Designing a minibinder for a bacterial ACT domain protein

The target was a bacterial ACT domain-containing protein, or possibly one domain of it. Its binding site lay across a set of beta strands, where aromatic and aliphatic side chains formed a greasy patch with several acidic residues around it.

Target sequence: MSITQLSVFVENKPGHLADALGTLAAGGVNVLSFTIADTTDYGILRLVVDQVERAEAILSSTGYTVVDHQVVCAVLPNEPGVLAAVARLVSDSGLDIEYIYLGARDSLLLKTEEFERLEILLIENGFRVLGPGDLR

Starting binder, 83 residues long: SNNERIASIFIEDSKGKYIELPIYKGSTPEDVIKLLKEKYGQLEGKSKQHPLPFDEDASQKDKDKAEKIAEIVKKELEKLINN

Co-folded model of the target and the binder:
């Protein structure tokens, strides 16, 4: 039960990131979590939002190129060593994690091609995995 | 033709790594194919070319040209994947 991440291509120029985020805000879309991957001339703004379809429509109609990716959202207790334990678990499983970033309120977003296998692994090891209905 | 960038082609591999192939007003398809071939070795596993993002100031003529180049590059990418 994976989460849709929007990947938005934004020029690496002053104001362009703020413009993209401002466009979403003007449309009433809340950004729950984000990270940025850089290339030479563009930043790839990776977003988890409360209203996926609305966000994609707004960004596309404004002229942004948007691609969808699936990510796994896991709730992690805010305790020493929990993140390290998840990293060890994933490493021992042989899953290839492309990237990880923080989600809202004690959650972690993990990107892998094998997102269904990652969901099962996390659930079997006692972690709560959030689906689209869990994000607001 | 000049050195002004109008768009970039992004190709993502199965590891989430990207290569970027900038398209300039003066670019030919051959210029961009050369860049693809130089950078293709950086990609791991199955690769996918994304829809083309354009620079904010790109004219419709520039966008049309970039789309034609991107289509040609996509065909070349498919040849590289299958070999």
């Amino acid at each position: 039960m994976s989460i849709t991440q929007l990947s938005v291509f934004v020029e690496n120029k002053p104001g362009h990131l703020a413009d993209a985020l401002g466009t979403l805000a003007a449309g009433g879309v809340n950004v729950l979590s984000f990270t940025i991957a850089d290339t030479t001339d563009y930043g790839i703004l990776r977003l988890v939002v409360d209203q996926v379809e609305r966000a994609e429509a707004i960004l596309s109609s404004t002229g942004y190129t948007v691609v969808d990716h699936q990510v796994v959202c896991a709730v992690l207790p805010n305790e020493p060593g929990v993140l390290a334990a998840v990293a060890r678990l994933v490493s021992d499983s042989g899953l290839d994690i492309e990237y990880i970033y923080l989600g809202a309120r004690d959650s972690l977003l993990l990107k892998t091609e094998e997102f269904e296998r990652l969901e099962i692994l996390l659930i079997e090891n006692g972690f709560r995995v959030l689906g689209p209905g869990d994000l607001r | 033709s000049n050195n002004e960038r109008i768009a970039s082609i992004f190709i993502e591999d199965s590891k989430g790594k990207y290569i970027e192939l900038p398209i300039y007003k003066g670019s030919t398809p051959e210029d961009v194919i050369k860049l693809l071939k130089e950078k293709y070795g950086q990609l791991e596993g199955k690769s996918k070319q994304h829809p083309l993002p354009f620079d904010e100031d790109a004219s419709q003529k520039d966008k049309d040209k970039a789309e034609k180049i991107a289509e040609i590059v996509k065909k070349e990418l498919e040849k590289l994947i299958n070999n």

In the starting complex, binder residues F10, Y18, H50 and P53 gathered around the target's F9, with F10 and P53 also reaching its Y42. Binder R5 and K15 formed salt bridges with the surrounding acids. All structures and binding effects described here came from computational prediction, and none was measured. Each variant was made from the best design so far, the incumbent, and compared with it.

1. K15E/P51I, computed against the starting design, was strongly negative for binding. Binder K15 had formed a salt bridge from its loop to target D96, while P51, in the third strand, had only grazed target T65 and V67. The variant could not be placed reliably on the target. An acid facing D96 would plausibly turn attraction into repulsion, although P51I may have shared the blame.

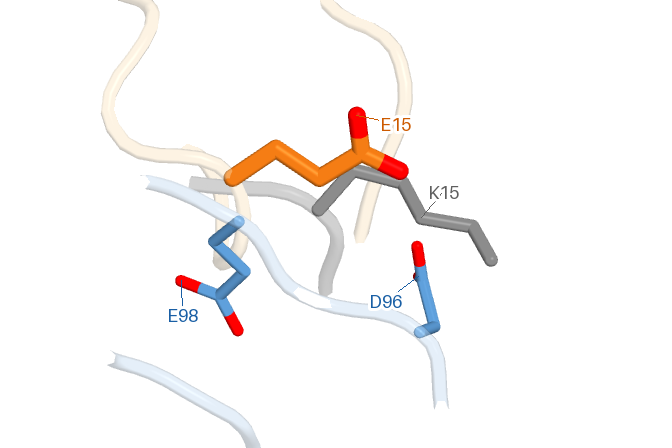
Binder mutation K15E near target D96 and E98, with the old side chain in gray, the new one in orange and target residues in blue. Each close-up shows one of several predicted models, with close polar atoms joined by dashes; the text follows the consensus of the predictions, so the two can differ.

2. With E12F, the modelled complex seemed much more loosely bound. E12, in the binder's first strand, had rested against target H69 and hydrogen bonded to it, despite lying near the like charge of target E98. Phenylalanine gave up both the charge and the ability to make that bond, but with no dependable pose, the contacts did not explain so large a loss.

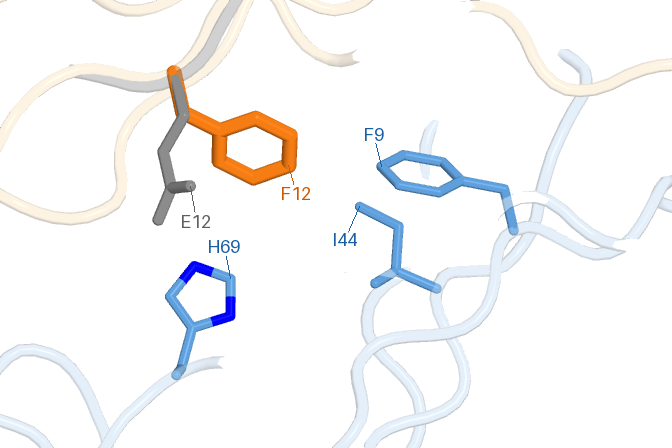
Binder mutation E12F, laid onto the earlier design's pose, with target F9, I44 and H69.

3. In simulations of the complex, the Y18F/D62E variant was predicted to bind less favorably than the incumbent. Y18, in the binder's second strand, had packed against target F9 and I44, whereas D62, in its second helix, had made no lasting contact. One mutation removed a hydroxyl and the other lengthened an acid. The resulting pose was uncertain, and neither change could be singled out.

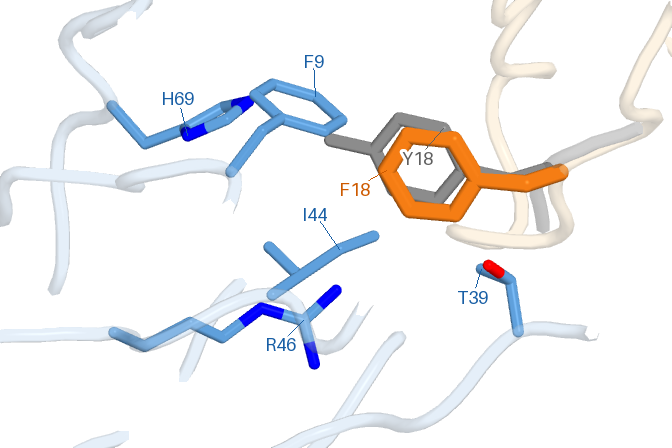
Binder mutation Y18F with target F9, T39, I44, R46 and H69.

4. G16Q was predicted to be unfavorable for binding. This glycine in the binder's second strand had lightly touched target R46 and E98. No trustworthy pose emerged, but glutamine may have crowded that spot or resisted a backbone shape that glycine adopts easily.

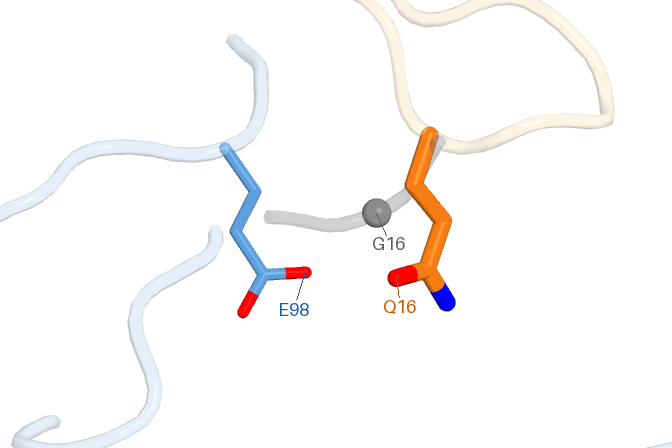
Binder mutation G16Q beside target E98.

5. Computed against the incumbent, R5K/L52H came out heavily negative for binding. Both positions lay in binder loops: R5 had made salt bridges with target E11 and D41, and the L52 backbone had hydrogen bonded to target T65. Lysine might have bridged the acids less well, or histidine might have disturbed its loop, but the variant's placement was too uncertain to tell.

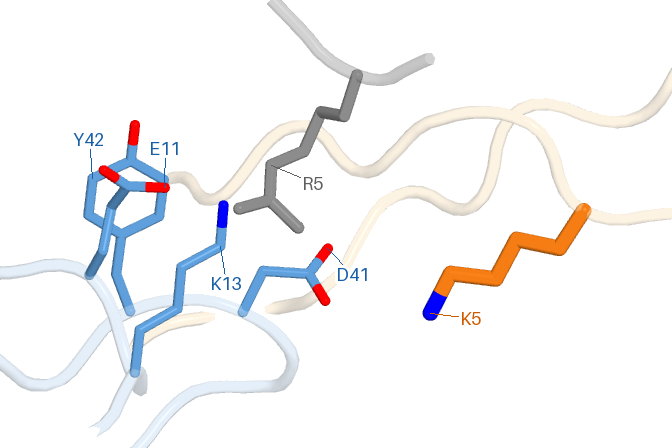
Binder mutation R5K, overlaid on the earlier design's pose, with target E11, K13, D41 and Y42.

6. With P53R/F54K, the predicted complex seemed far more loosely bound. In the binder's loop, P53 had nestled against target F9 and Y42, and the F54 backbone had hydrogen bonded to that same tyrosine. The new contacts could not be established. Long, charged side chains were probably poor substitutes for rings that covered the aromatic patch or shaped the loop.

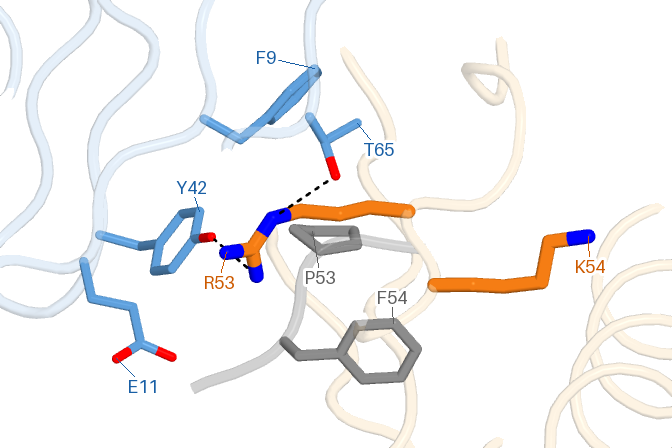
Binder mutations P53R/F54K with target F9, E11, Y42 and T65.

7. In simulations, the E20Y variant was predicted to bind much less favorably than the incumbent. From the binder's second strand, E20 had hydrogen bonded to target T39 and the backbone of target T40 and D41, although it sat near D41's negative charge. The variant had no clear pose. A bulky tyrosine presumably could not reproduce the carboxylate's fit against this loop.

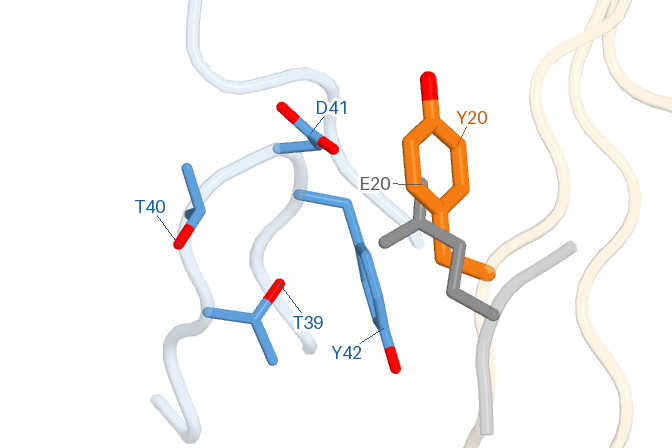
Binder mutation E20Y with target T39, T40, D41 and Y42.

8. H50K/D55Y was predicted to be very unfavorable for binding. H50, in the binder's third strand, had leaned on target F9 and V67. Binder loop residue D55 had hydrogen bonded to target Y42 and pressed against the like-charged target E11. Either a lysine on the greasy patch or a large ring in the loop could have hurt, and no reliable pose distinguished them.

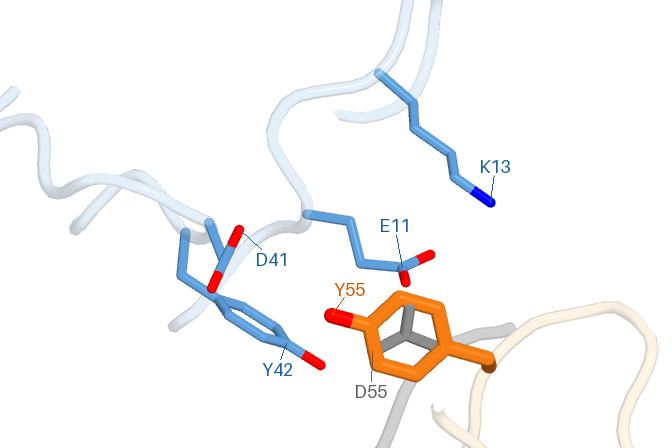
Binder mutation D55Y with target E11, K13, D41 and Y42.

9. D55Y alone, computed against the incumbent, was also strongly negative for binding. The tyrosine was therefore enough to cause a large loss, leaving the effect of H50K unknown. Placement was again uncertain, but the added bulk near target E11 and Y42 likely outweighed any relief from charge repulsion. The starting design remained the incumbent.

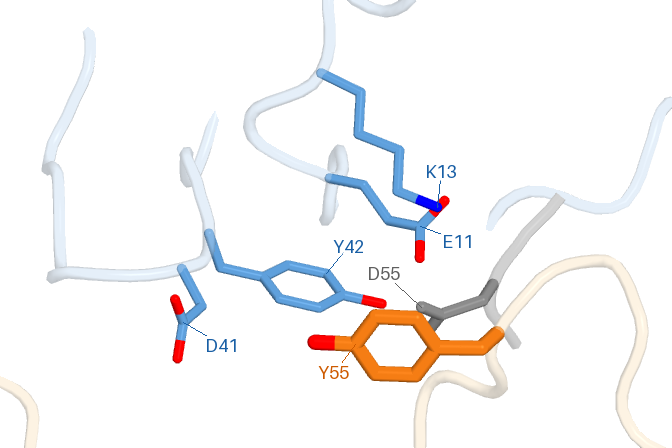
Binder mutation D55Y near target E11, K13, D41 and Y42.

10. With K48G/P51A, the modelled complex seemed more tightly bound, and this variant became the incumbent. Both positions were in the binder's third strand. Position 48 had no steady target contact before or after, but A51 packed against target F9 where proline had only brushed target T65 and V67. Binder Q49 gained a hydrogen bond to the backbone of target D68. Meanwhile, binder H50 lost its packing with target F9, and binder E20 lost its bonds to the target backbone. Proline fits poorly in strands, so removing it may have let this one settle, though the mutations were never separated.

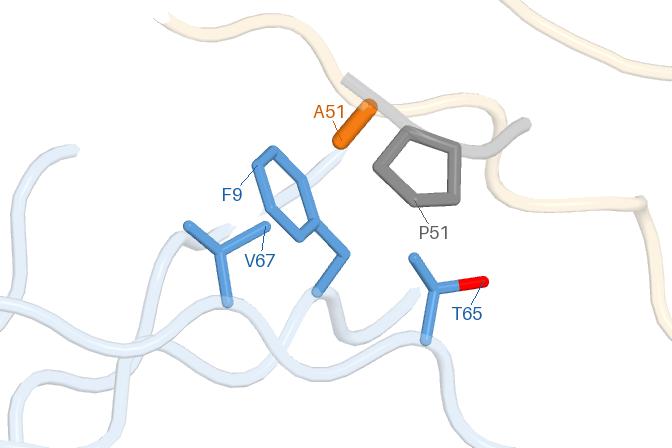
Binder mutation P51A with target F9, T65 and V67.

11. In simulations, the E12N/P53L variant was predicted to bind far less favorably than the new incumbent. Binder E12 had still been bonded to target H69, and P53 had packed against target F9, Y42 and T65. No credible pose was found. This second loss on replacing P53 suggested that its compact, rigid ring mattered, but each time another mutation had come along.

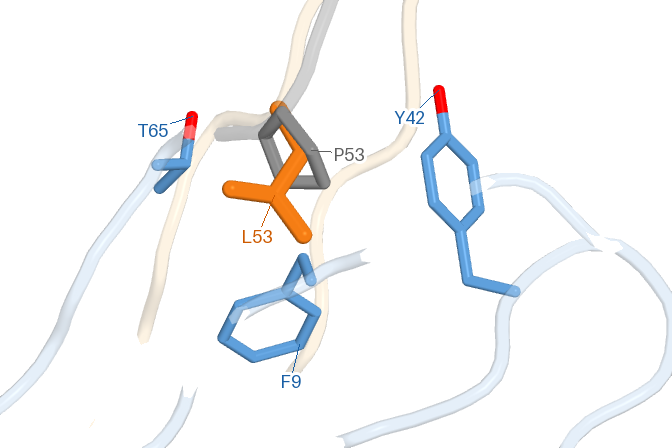
Binder mutation P53L, superimposed on the earlier design's pose, with target F9, Y42 and T65.

12. F10R/G16A was predicted to be highly unfavorable for binding. F10, in the binder's first strand, had covered target F9, T39 and Y42, while the binder's G16 backbone by now hydrogen bonded to target R46 and E98. The variant's geometry was unresolved. Burying arginine in the greasy center was a likely cost, and losing the glycine may have added to it.

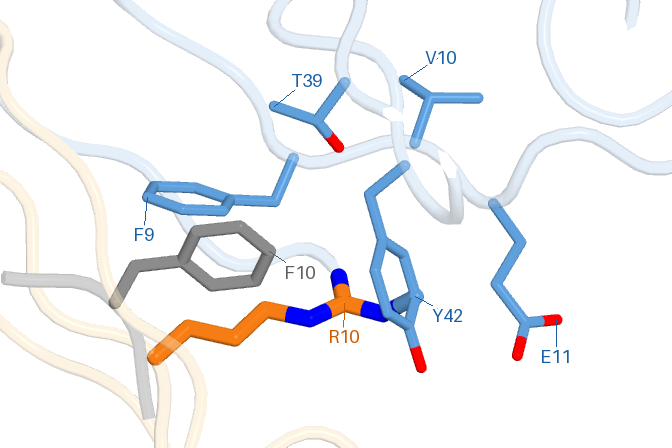
Binder mutation F10R with target F9, V10, E11, T39 and Y42.

13. Computed against the incumbent, S8T was negative for binding. In the binder's first strand, serine had skimmed target D41 and Y42, and threonine skimmed only Y42. Binder E20 shifted its packing from target D41 to T39, and the binder's F54 backbone gained a hydrogen bond to target Y42. These small rearrangements did not explain the loss.

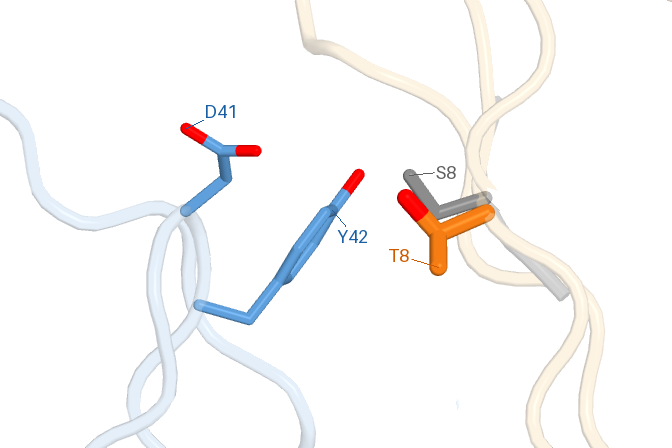
Binder mutation S8T beside target D41 and Y42.

14. With K15N, the predicted complex seemed more loosely bound. The binder's lysine had packed against target D96 and formed a salt bridge with it, whereas the shorter, neutral asparagine hardly reached target D96 and E98. Together with the earlier K15E/P51I result, this suggested that the acidic edge favored a long, positive side chain.

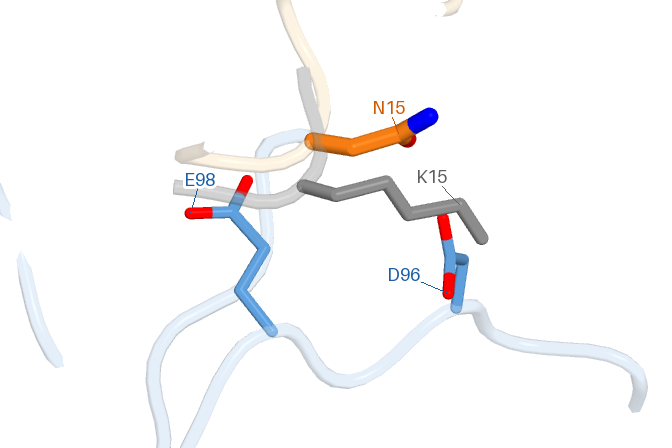
Binder mutation K15N with target D96 and E98.

15. In simulations, the D55S variant was predicted to bind more favorably than the incumbent, and it took the incumbent's place. Serine made only light contact with target E11 and Y42, giving up aspartate's hydrogen bonds to Y42 but removing the like charge beside E11. Binder R5 gained packing and a hydrogen bond with target Y42, and binder E20 recovered its bond to the backbone of target D41. Since tyrosine had also removed the charge, the benefit probably depended on being small as well as neutral.

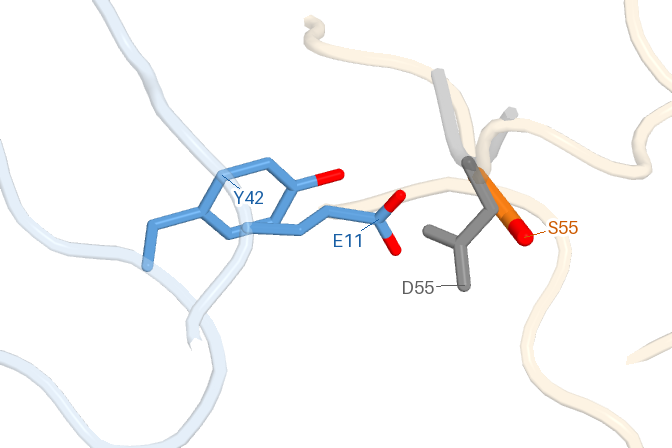
Binder mutation D55S with target E11 and Y42.

16. E12F, now added to K48G/P51A/D55S, was predicted to be favorable for binding and was kept. The ring packed against target F9, I44 and H69, replacing an acid that had bonded to H69 but sat near target E98. Binder F10 gained contact with target I44, and binder S14 hydrogen bonded to target E113. Binder G16, Y18 and E20 lost interactions with target R46, F9 and D41, respectively. The same mutation had fared very badly in the starting design, so its value depended on the intervening changes, which perhaps seated the binder where the ring could reach the greasy patch.

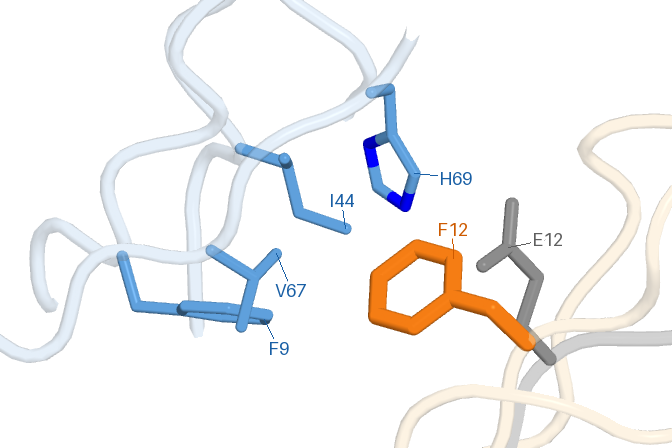
Binder mutation E12F with target F9, I44, V67 and H69.

17. R5H/Y18F, computed against the incumbent, was positive for binding and was carried forward. Binder H5 kept packing against target D41 and Y42 and hydrogen bonded to D41, but lost arginine's salt bridges and its bond to Y42. Binder F18 retained contact with target T39 and I44 and added A37, whose methyl group plausibly suited a less polar ring. Y18F had earlier lost alongside D62E in a different background. Neither it nor R5H was tried alone, so neither could take sole credit here.

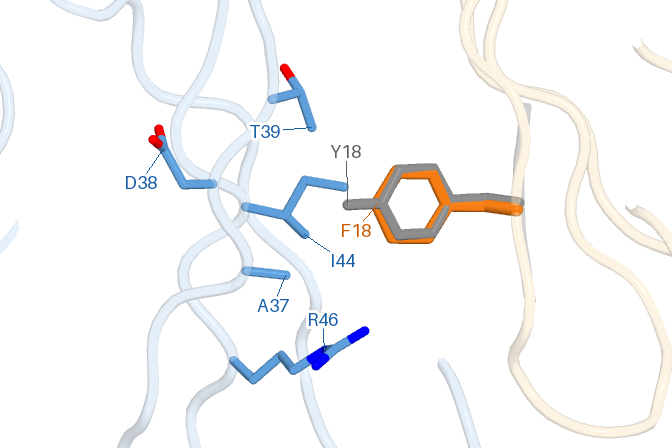
Binder mutation Y18F with target A37, D38, T39, I44 and R46.

That last variant was the best overall. It carried R5H/E12F/Y18F/K48G/P51A/D55S and was predicted to bind far better than the start, with a confidently modelled interface.

Final binder sequence: SNNEHIASIFIFDSKGKFIELPIYKGSTPEDVIKLLKEKYGQLEGKSGQHALPFSEDASQKDKDKAEKIAEIVKKELEKLINN

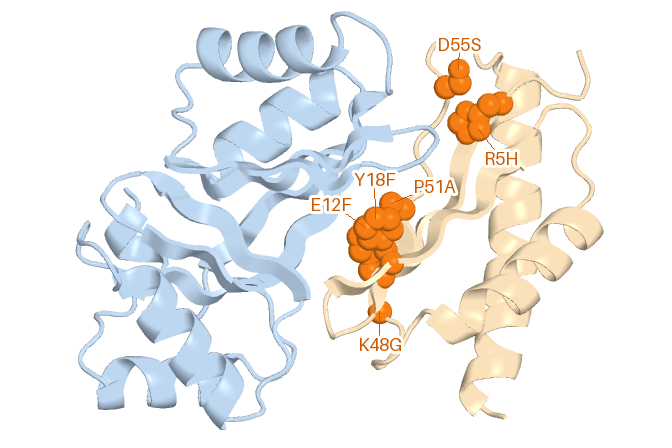
The whole final complex, with the target in pale blue, the binder in pale orange and side chains that differ from the start as orange spheres.

The predictions favored a nonpolar cover over the target's F9, Y42 and I44. Phenylalanines at binder positions 10, 12 and 18 supplied it, together with a small alanine at 51 and a proline at 53. F12 helped only after other mutations were in place, a reason to retry rejected changes as an interface evolves.

Around that center, the favored binder had a lysine at 15 for target D96, a glutamate at 20 for the target's T39 to D41 loop, and a small neutral residue at 55 beside target E11. Histidine at binder position 5 met target D41 and Y42, while binder E56 and D57 paired with target K13. The predictions argued against enlarging binder S8 or G16, removing the positive charge at 15, or placing tyrosine at 20 or 55. Less certainly, because those mutations came in pairs, they also argued against charged side chains at binder positions 10 and 53, over the aromatic center.